# Nanobody swaps against a Brevundimonas CopC domain

A proline lodged in a β-strand, an unusual home for its rigid ring, marks this site on a CopC domain-containing protein from Brevundimonas. The binder was a nanobody, numbered here sequentially along its chain. All structures and binding effects described below were computed, and none was measured.

Target sequence: MSAQEHAAMPAAPASGIVTVPADNAMLSAAPQTFSATFPHAMTLKSLTVTGPATDTVNVEIAASTAPQMTVTTPLPTLAPGSYSAAWTATGSDGHEMNGTVRFMVH

Starting nanobody: QVQLQESGGGLVQAGGSLRLSCAASGSIFSIDSMGWYRQAPGKQRELVAHSNSGGNTDYADSVKGRFTISRDNAKNTVYLQMNSLKPEDTAVYYCNALILGRSGRAKPYWGQGTQVTVSS

Computed backbone of the complex, before any changes:
Amino acid sequence: MSAQEHAAMPAAPASGIVTVPADNAMLSAAPQTFSATFPHAMTLKSLTVTGPATDTVNVEIAASTAPQMTVTTPLPTLAPGSYSAAWTATGSDGHEMNGTVRFMVH
Amino acid sequence: QVQLQESGGGLVQAGGSLRLSCAASGSIFSIDSMGWYRQAPGKQRELVAHSNSGGNTDYADSVKGRFTISRDNAKNTVYLQMNSLKPEDTAVYYCNALILGRSGRAKPYWGQGTQVTVSS
Repeated sequence: MSAQEHAAMPAAPASGIVTVPADNAMLSAAPQTFSATFPHAMTLKSLTVTGPATDTVNVEIAASTAPQMTVTTPLPTLAPGSYSAAWTATGSDGHEMNGTVRFMVH
Repeated sequence: QVQLQESGGGLVQAGGSLRLSCAASGSIFSIDSMGWYRQAPGKQRELVAHSNSGGNTDYADSVKGRFTISRDNAKNTVYLQMNSLKPEDTAVYYCNALILGRSGRAKPYWGQGTQVTVSS
């Protein structure tokens, strides 16, 4: 969410979690970061990006000292193709969430 | 071991300019991308600018048109030219590098930060 969450109309995902790239996004340029906005503050624990031919990149997440409503992490440079980004996150009370975002880069 | 060292921060009046530098050194197999984040007191760390291995750049909306990221790949160095600075740009600025290992892992490294203070 680039404009610090303005009154824009993001799609309401089933999980209540908004990601950039959005699930099923068709992108004309490779995304350079992955971000997730949670309904309450969370810490991102893992991010695994799987590309064409099942090539997988584990993006190691530096430990955060404080949960945040929106977390953003850099992505490796992605060539055109179809991708899956699997993420996990934990809240300050230890509860966990996870999800998978699919997107295509033209 | 990889180390990132920021420099170029300081105190500047509103409307002024600063140029930040960050050099990566150590046992580096391949740098994929480099970027800048910032954190103001009481706020969350936020992306400022990012440059991938192909030279494509991305900026936070709040800095577009005022800040420019650039890289010198021969020196493993990224720069942030900050023009038209505002008090709202006051923060610790952190360098980031995403480094690819031989195993296909991508590991982000962070510098210790450089303070930028913009006075009115």

Initially, the nanobody's CDR1 and CDR2 loops met target Gln32, Pro76 and Thr77, while CDR3 lay along target Asn58 to Glu60 and reached Pro74. Each design was compared with the parent sequence, meaning the best one up to that point.

## A106L

Ala106 in CDR3 packed against target Val59 and formed backbone-to-backbone hydrogen bonds with target Asn58 and Glu60. Swapping it for leucine was predicted to diminish binding. No reliable binding arrangement emerged, perhaps because this close backbone pairing left little room for a bulky side chain.

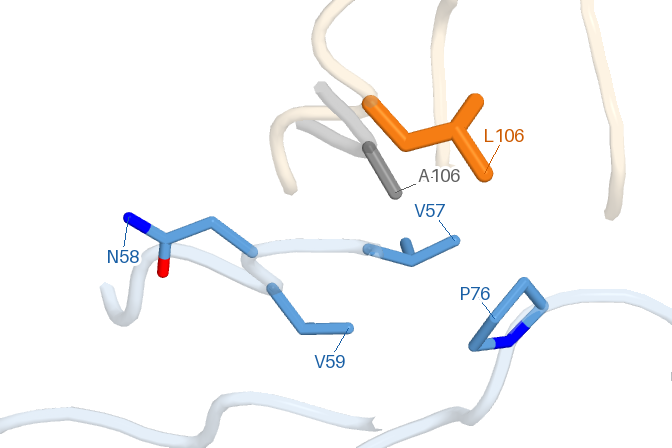
A106L beside target Val57, Asn58, Val59 and Pro76, with the old side chain gray, the new one orange and target residues blue. Here and below, any dashes link polar atoms that lie close in one sampled model; the description keeps to bonds found in a majority of the models.

## N56E

The backbone of Asn56 in CDR2 hydrogen-bonded to target Gln32. With glutamate here, predicted affinity rose, and this design became the parent sequence. Glu56 made the same backbone bond, so the contacts did not explain the gain.

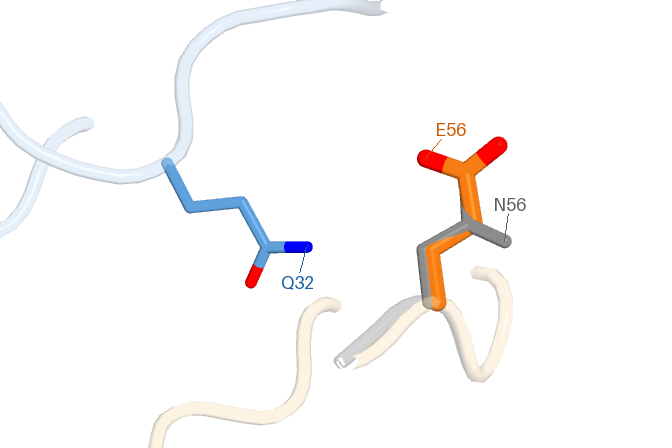
N56E beside target Gln32.

## A106M

Methionine was next to replace Ala106, which rested on target Val59. The calculation disfavored the swap. Met106 kept the backbone pairing but touched target Pro76 instead of Val59, suggesting that a long side chain could not settle where alanine's methyl group had.

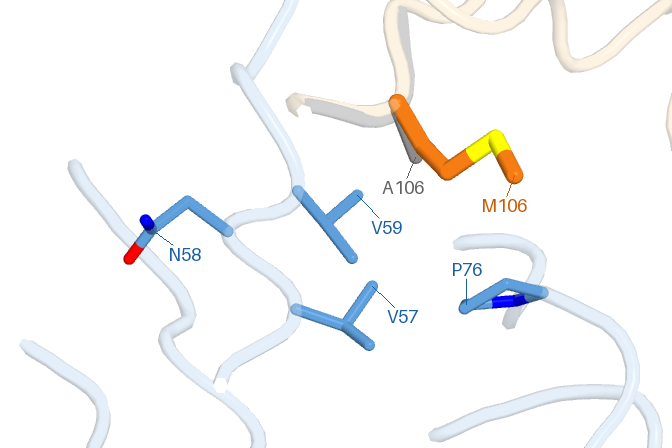
A106M beside target Val57, Asn58, Val59 and Pro76.

## P108L

Pro108 in CDR3 packed against target Glu60. Leucine in its place was predicted to boost binding greatly and was carried forward. Leu108 formed a backbone-to-backbone hydrogen bond with Glu60 and packed against target Ile61 and Pro74, while framework Arg45 gained contacts with target Thr65 and Gln68. Proline lacks a backbone NH, so replacing it probably let CDR3 extend its pairing with the target strand.

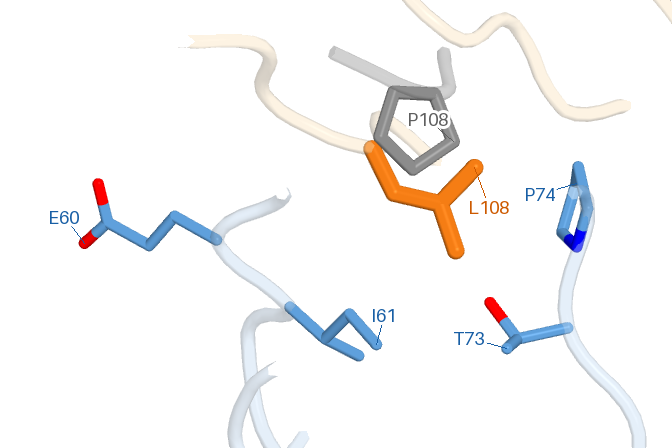
P108L beside target Glu60, Ile61, Thr73 and Pro74.

## G54R/D58Q

In CDR2, Gly54 had no lasting target contact, and Asp58 only grazed target Gln32. The predicted effect of swapping in arginine and glutamine was positive, and both entered the parent sequence. Arg54 lay against target Thr77 and hydrogen-bonded to the backbone of target Leu78, while Gln58 hydrogen-bonded to target Thr33. Longer polar side chains apparently reached new partners, though neither swap could be credited alone.

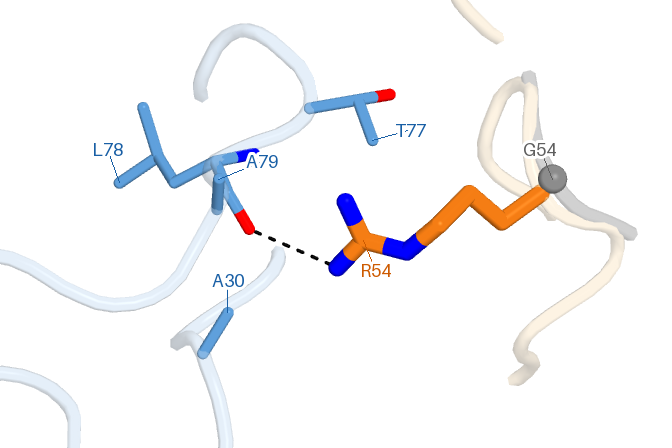
G54R beside target Ala30, Thr77, Leu78 and Ala79.

## L98N

Leu98 in CDR3 covered a nonpolar patch formed by target Val59, Pro74 and Pro76. Predicted affinity fell with asparagine, so leucine stayed. Asn98 touched only Pro76, the nanobody shifted, and its Gln58 lost the bond to target Thr33. A polar amide was probably a poor match for this hydrocarbon surface.

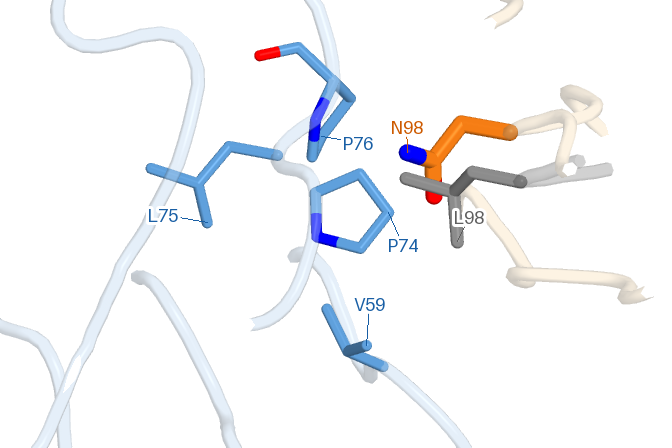
L98N beside target Val59, Pro74, Leu75 and Pro76.

## N52H

Asn52 in CDR2 rested against target Thr77. Histidine at this position was strongly disfavored by the calculation. His52 packed against target Gln32 and Thr77 and hydrogen-bonded to the latter, but nanobody Ser53 lost its bonds to Thr77, and Gly104 lost its backbone pairing with target Asn58. The ring seemed to make its contacts at the expense of more valuable ones.

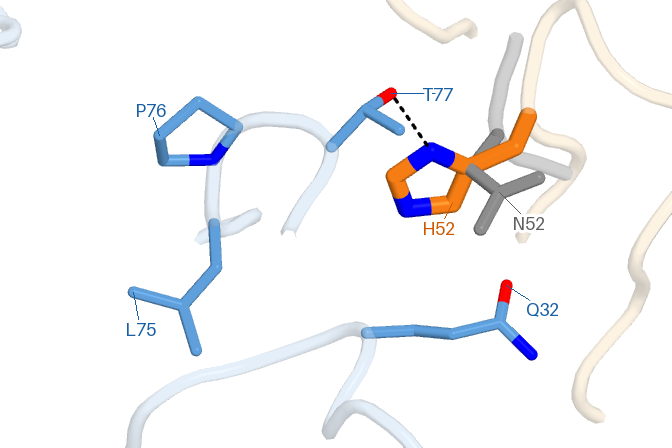
N52H beside target Gln32, Leu75, Pro76 and Thr77.

## A106P

Ala106, still paired with the backbone of target Asn58 and Glu60, was swapped for proline. The predicted effect was negative. Pro106 packed against target Val57 and Asn58 and kept the Glu60 bond, but neither it nor nanobody Gly104 hydrogen-bonded to Asn58. Proline's missing NH likely interrupted the pairing.

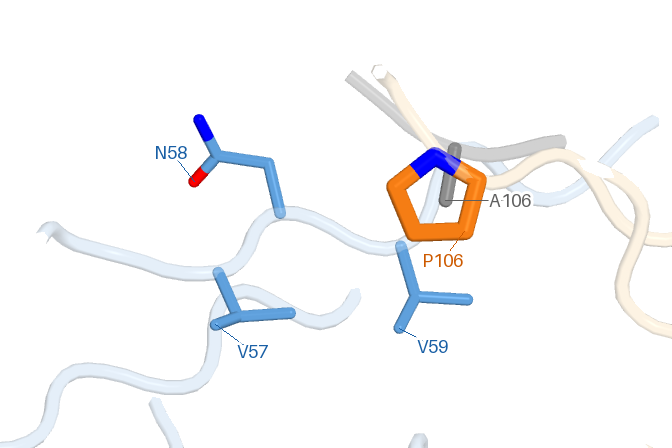
A106P beside target Val57, Asn58 and Val59.

## L98G

This design put glycine in place of Leu98, which contacted target Val59, Pro74 and Pro76. Predicted affinity fell sharply. Gly98 made no persistent contact, and the nanobody moved, its His50 leaving target Pro74 and its Arg54 no longer packing against target Thr77. The leucine had probably helped seat the whole interface.

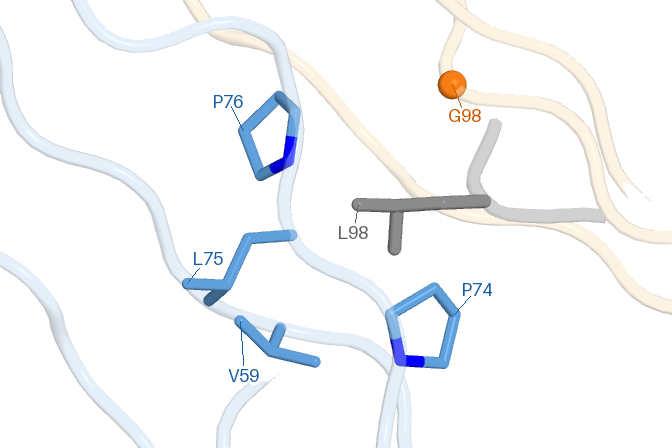
L98G beside target Val59, Pro74, Leu75 and Pro76.

## D32S

Asp32 in CDR1 packed against target Pro76 and Thr77 and hydrogen-bonded to the backbone and side chain of Thr77. Serine was predicted to diminish binding. Ser32 merely brushed these residues, presumably being too short to reproduce the carboxylate's bonds.

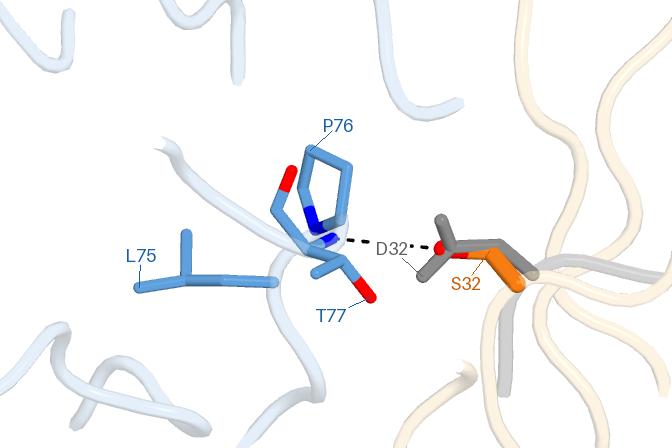
D32S beside target Leu75, Pro76 and Thr77.

## S53R

Ser53 in CDR2 hydrogen-bonded to target Thr77 through its backbone and its hydroxyl. Arginine left predicted affinity essentially unchanged, and the parent sequence kept serine. Arg53 preserved the backbone bond and packed against Thr77, which may have offset the lost hydroxyl bond.

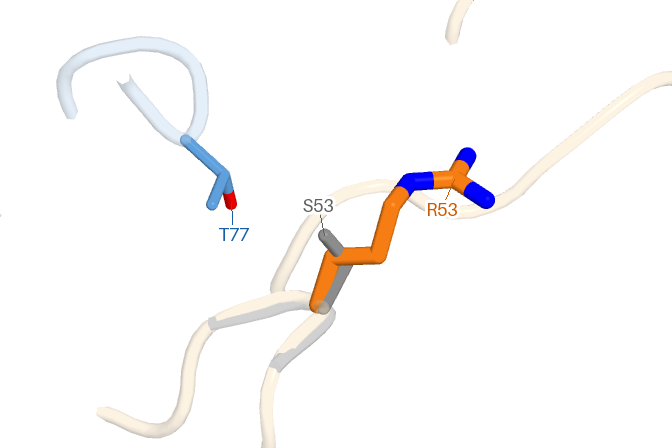
S53R beside target Thr77.

## D32Y/L98V

Tyrosine replaced Asp32, which bonded to target Thr77, and valine replaced Leu98 on the target's nonpolar patch. The calculation heavily disfavored this design and could not place it with confidence. Tyrosine may have crowded Thr77, or valine may have fallen short of the patch, but their effects could not be separated.

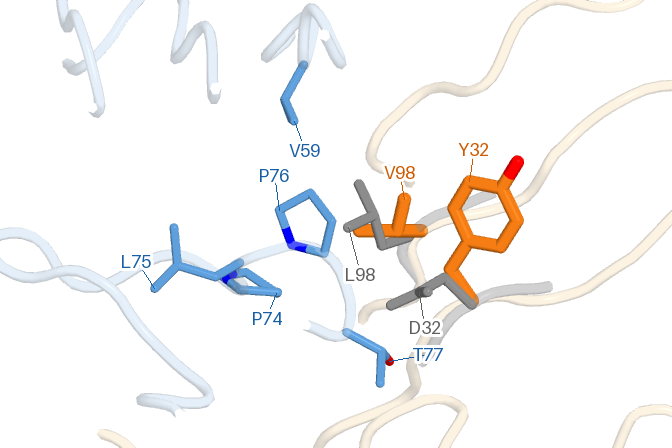
D32Y/L98V laid onto the parent's pose, beside target Val59, Pro74, Leu75, Pro76 and Thr77.

## L108T

Leu108 paired with the backbone of target Glu60 and touched target Pro74. Threonine was predicted to boost binding and joined the parent sequence. Thr108 retained the pairing and added a hydrogen bond to the backbone of target Ala62, against which nanobody Trp110 now packed. A hydroxyl that could engage the target backbone apparently outweighed leucine's nonpolar contact.

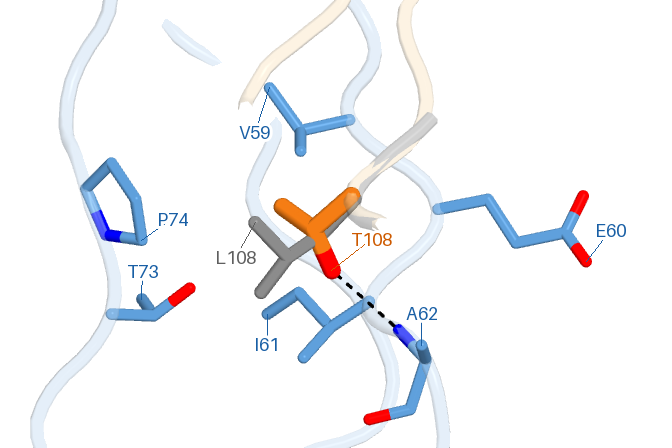
L108T beside target Val59, Glu60, Ile61, Ala62, Thr73 and Pro74.

## S33G/T108A

Ser33 in CDR1 only skimmed target Pro74, while Thr108 bonded to target Glu60 and Ala62. With glycine and alanine in their places, the predicted effect was strongly negative. Gly33 had no stable contact, and Ala108 kept the Glu60 pairing and touched Pro74 but lost the Ala62 bond. The missing hydroxyl at 108, a looser CDR1, or both could have been responsible.

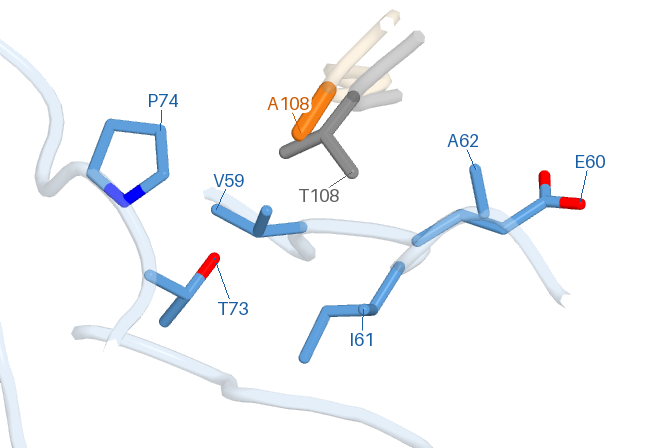
T108A beside target Val59, Glu60, Ile61, Ala62, Thr73 and Pro74.

## S53T/L98K

Ser53, bonded to target Thr77, became threonine, and Leu98, against target Val59 and Pro74 to Pro76, became lysine. Predicted affinity fell steeply, and no dependable model of the complex resulted. A charge on the nonpolar patch was a plausible cause, although threonine's share remained unknown.

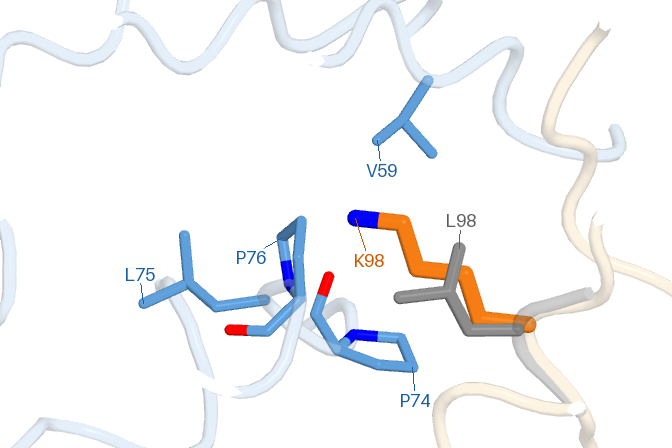
L98K laid onto the parent's pose, beside target Val59, Pro74, Leu75 and Pro76.

## T108D/Y109D

Aspartates replaced Thr108, which bonded to target Glu60 and Ala62, and Tyr109, which lightly touched Ala62. Together they were predicted to diminish binding greatly. Asp108 kept the Glu60 pairing and touched target Pro74 but lost the Ala62 bond, and Asp109 made no lasting contact. Repulsion from Glu60 may have contributed, though neither swap was tested alone.

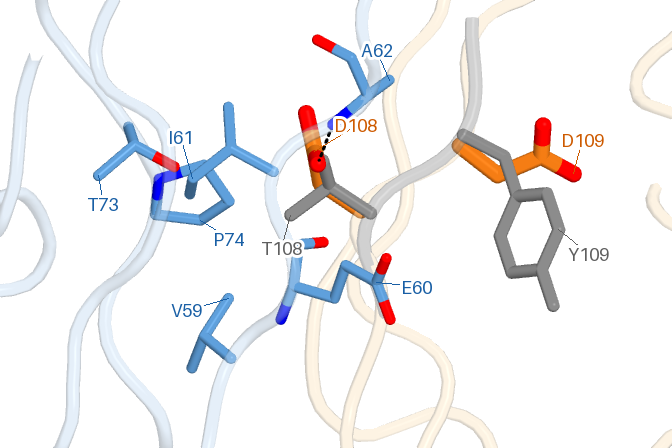
T108D/Y109D beside target Val59, Glu60, Ile61, Ala62, Thr73 and Pro74.

## The resulting nanobody

The best design carried G54R/N56E/D58Q/P108T. Its interface was modelled with confidence, and its predicted binding was far stronger than that of the starting nanobody.

Final sequence: QVQLQESGGGLVQAGGSLRLSCAASGSIFSIDSMGWYRQAPGKQRELVAHSNSRGETQYADSVKGRFTISRDNAKNTVYLQMNSLKPEDTAVYYCNALILGRSGRAKTYWGQGTQVTVSS

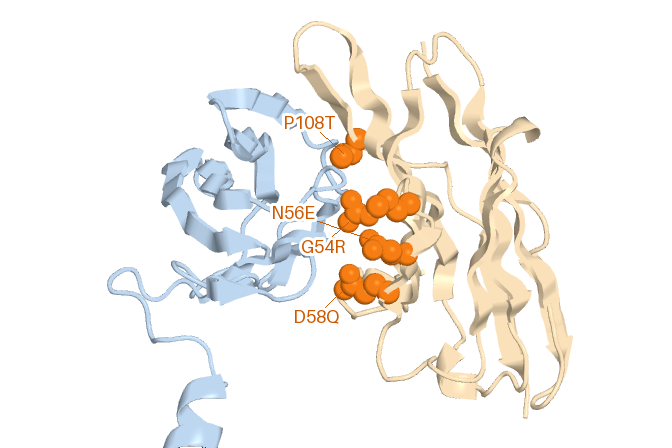
The whole final complex, with the target pale blue, the nanobody pale orange and the side chains that differ from the start as orange spheres.

## What this target wants from a binder

The predictions favor a CDR3 that pairs its backbone with target Asn58 and Glu60 through nanobody positions 104, 106 and 108. They prefer a small alanine at 106 and threonine at 108, whose hydroxyl can reach the backbone of target Ala62. Beside this pairing, they favor leucine at 98 to cover target Val59 and Pro74 to Pro76.

Around target Thr77, the calculations favor polar partners: aspartate at nanobody position 32, a compact asparagine at 52, and serine or arginine at 53. Arg54 and Gln58, as a pair, extend the hydrogen bonding to target Leu78 and Thr33. Glutamate is preferred at 56, for no evident structural reason.

The predictions argue against proline at 106 or 108, bulk at 106, histidine at 52, serine at 32, and a polar or absent side chain at 98. A new contact is a poor bargain when it costs the backbone pairing or the bonds to target Thr77.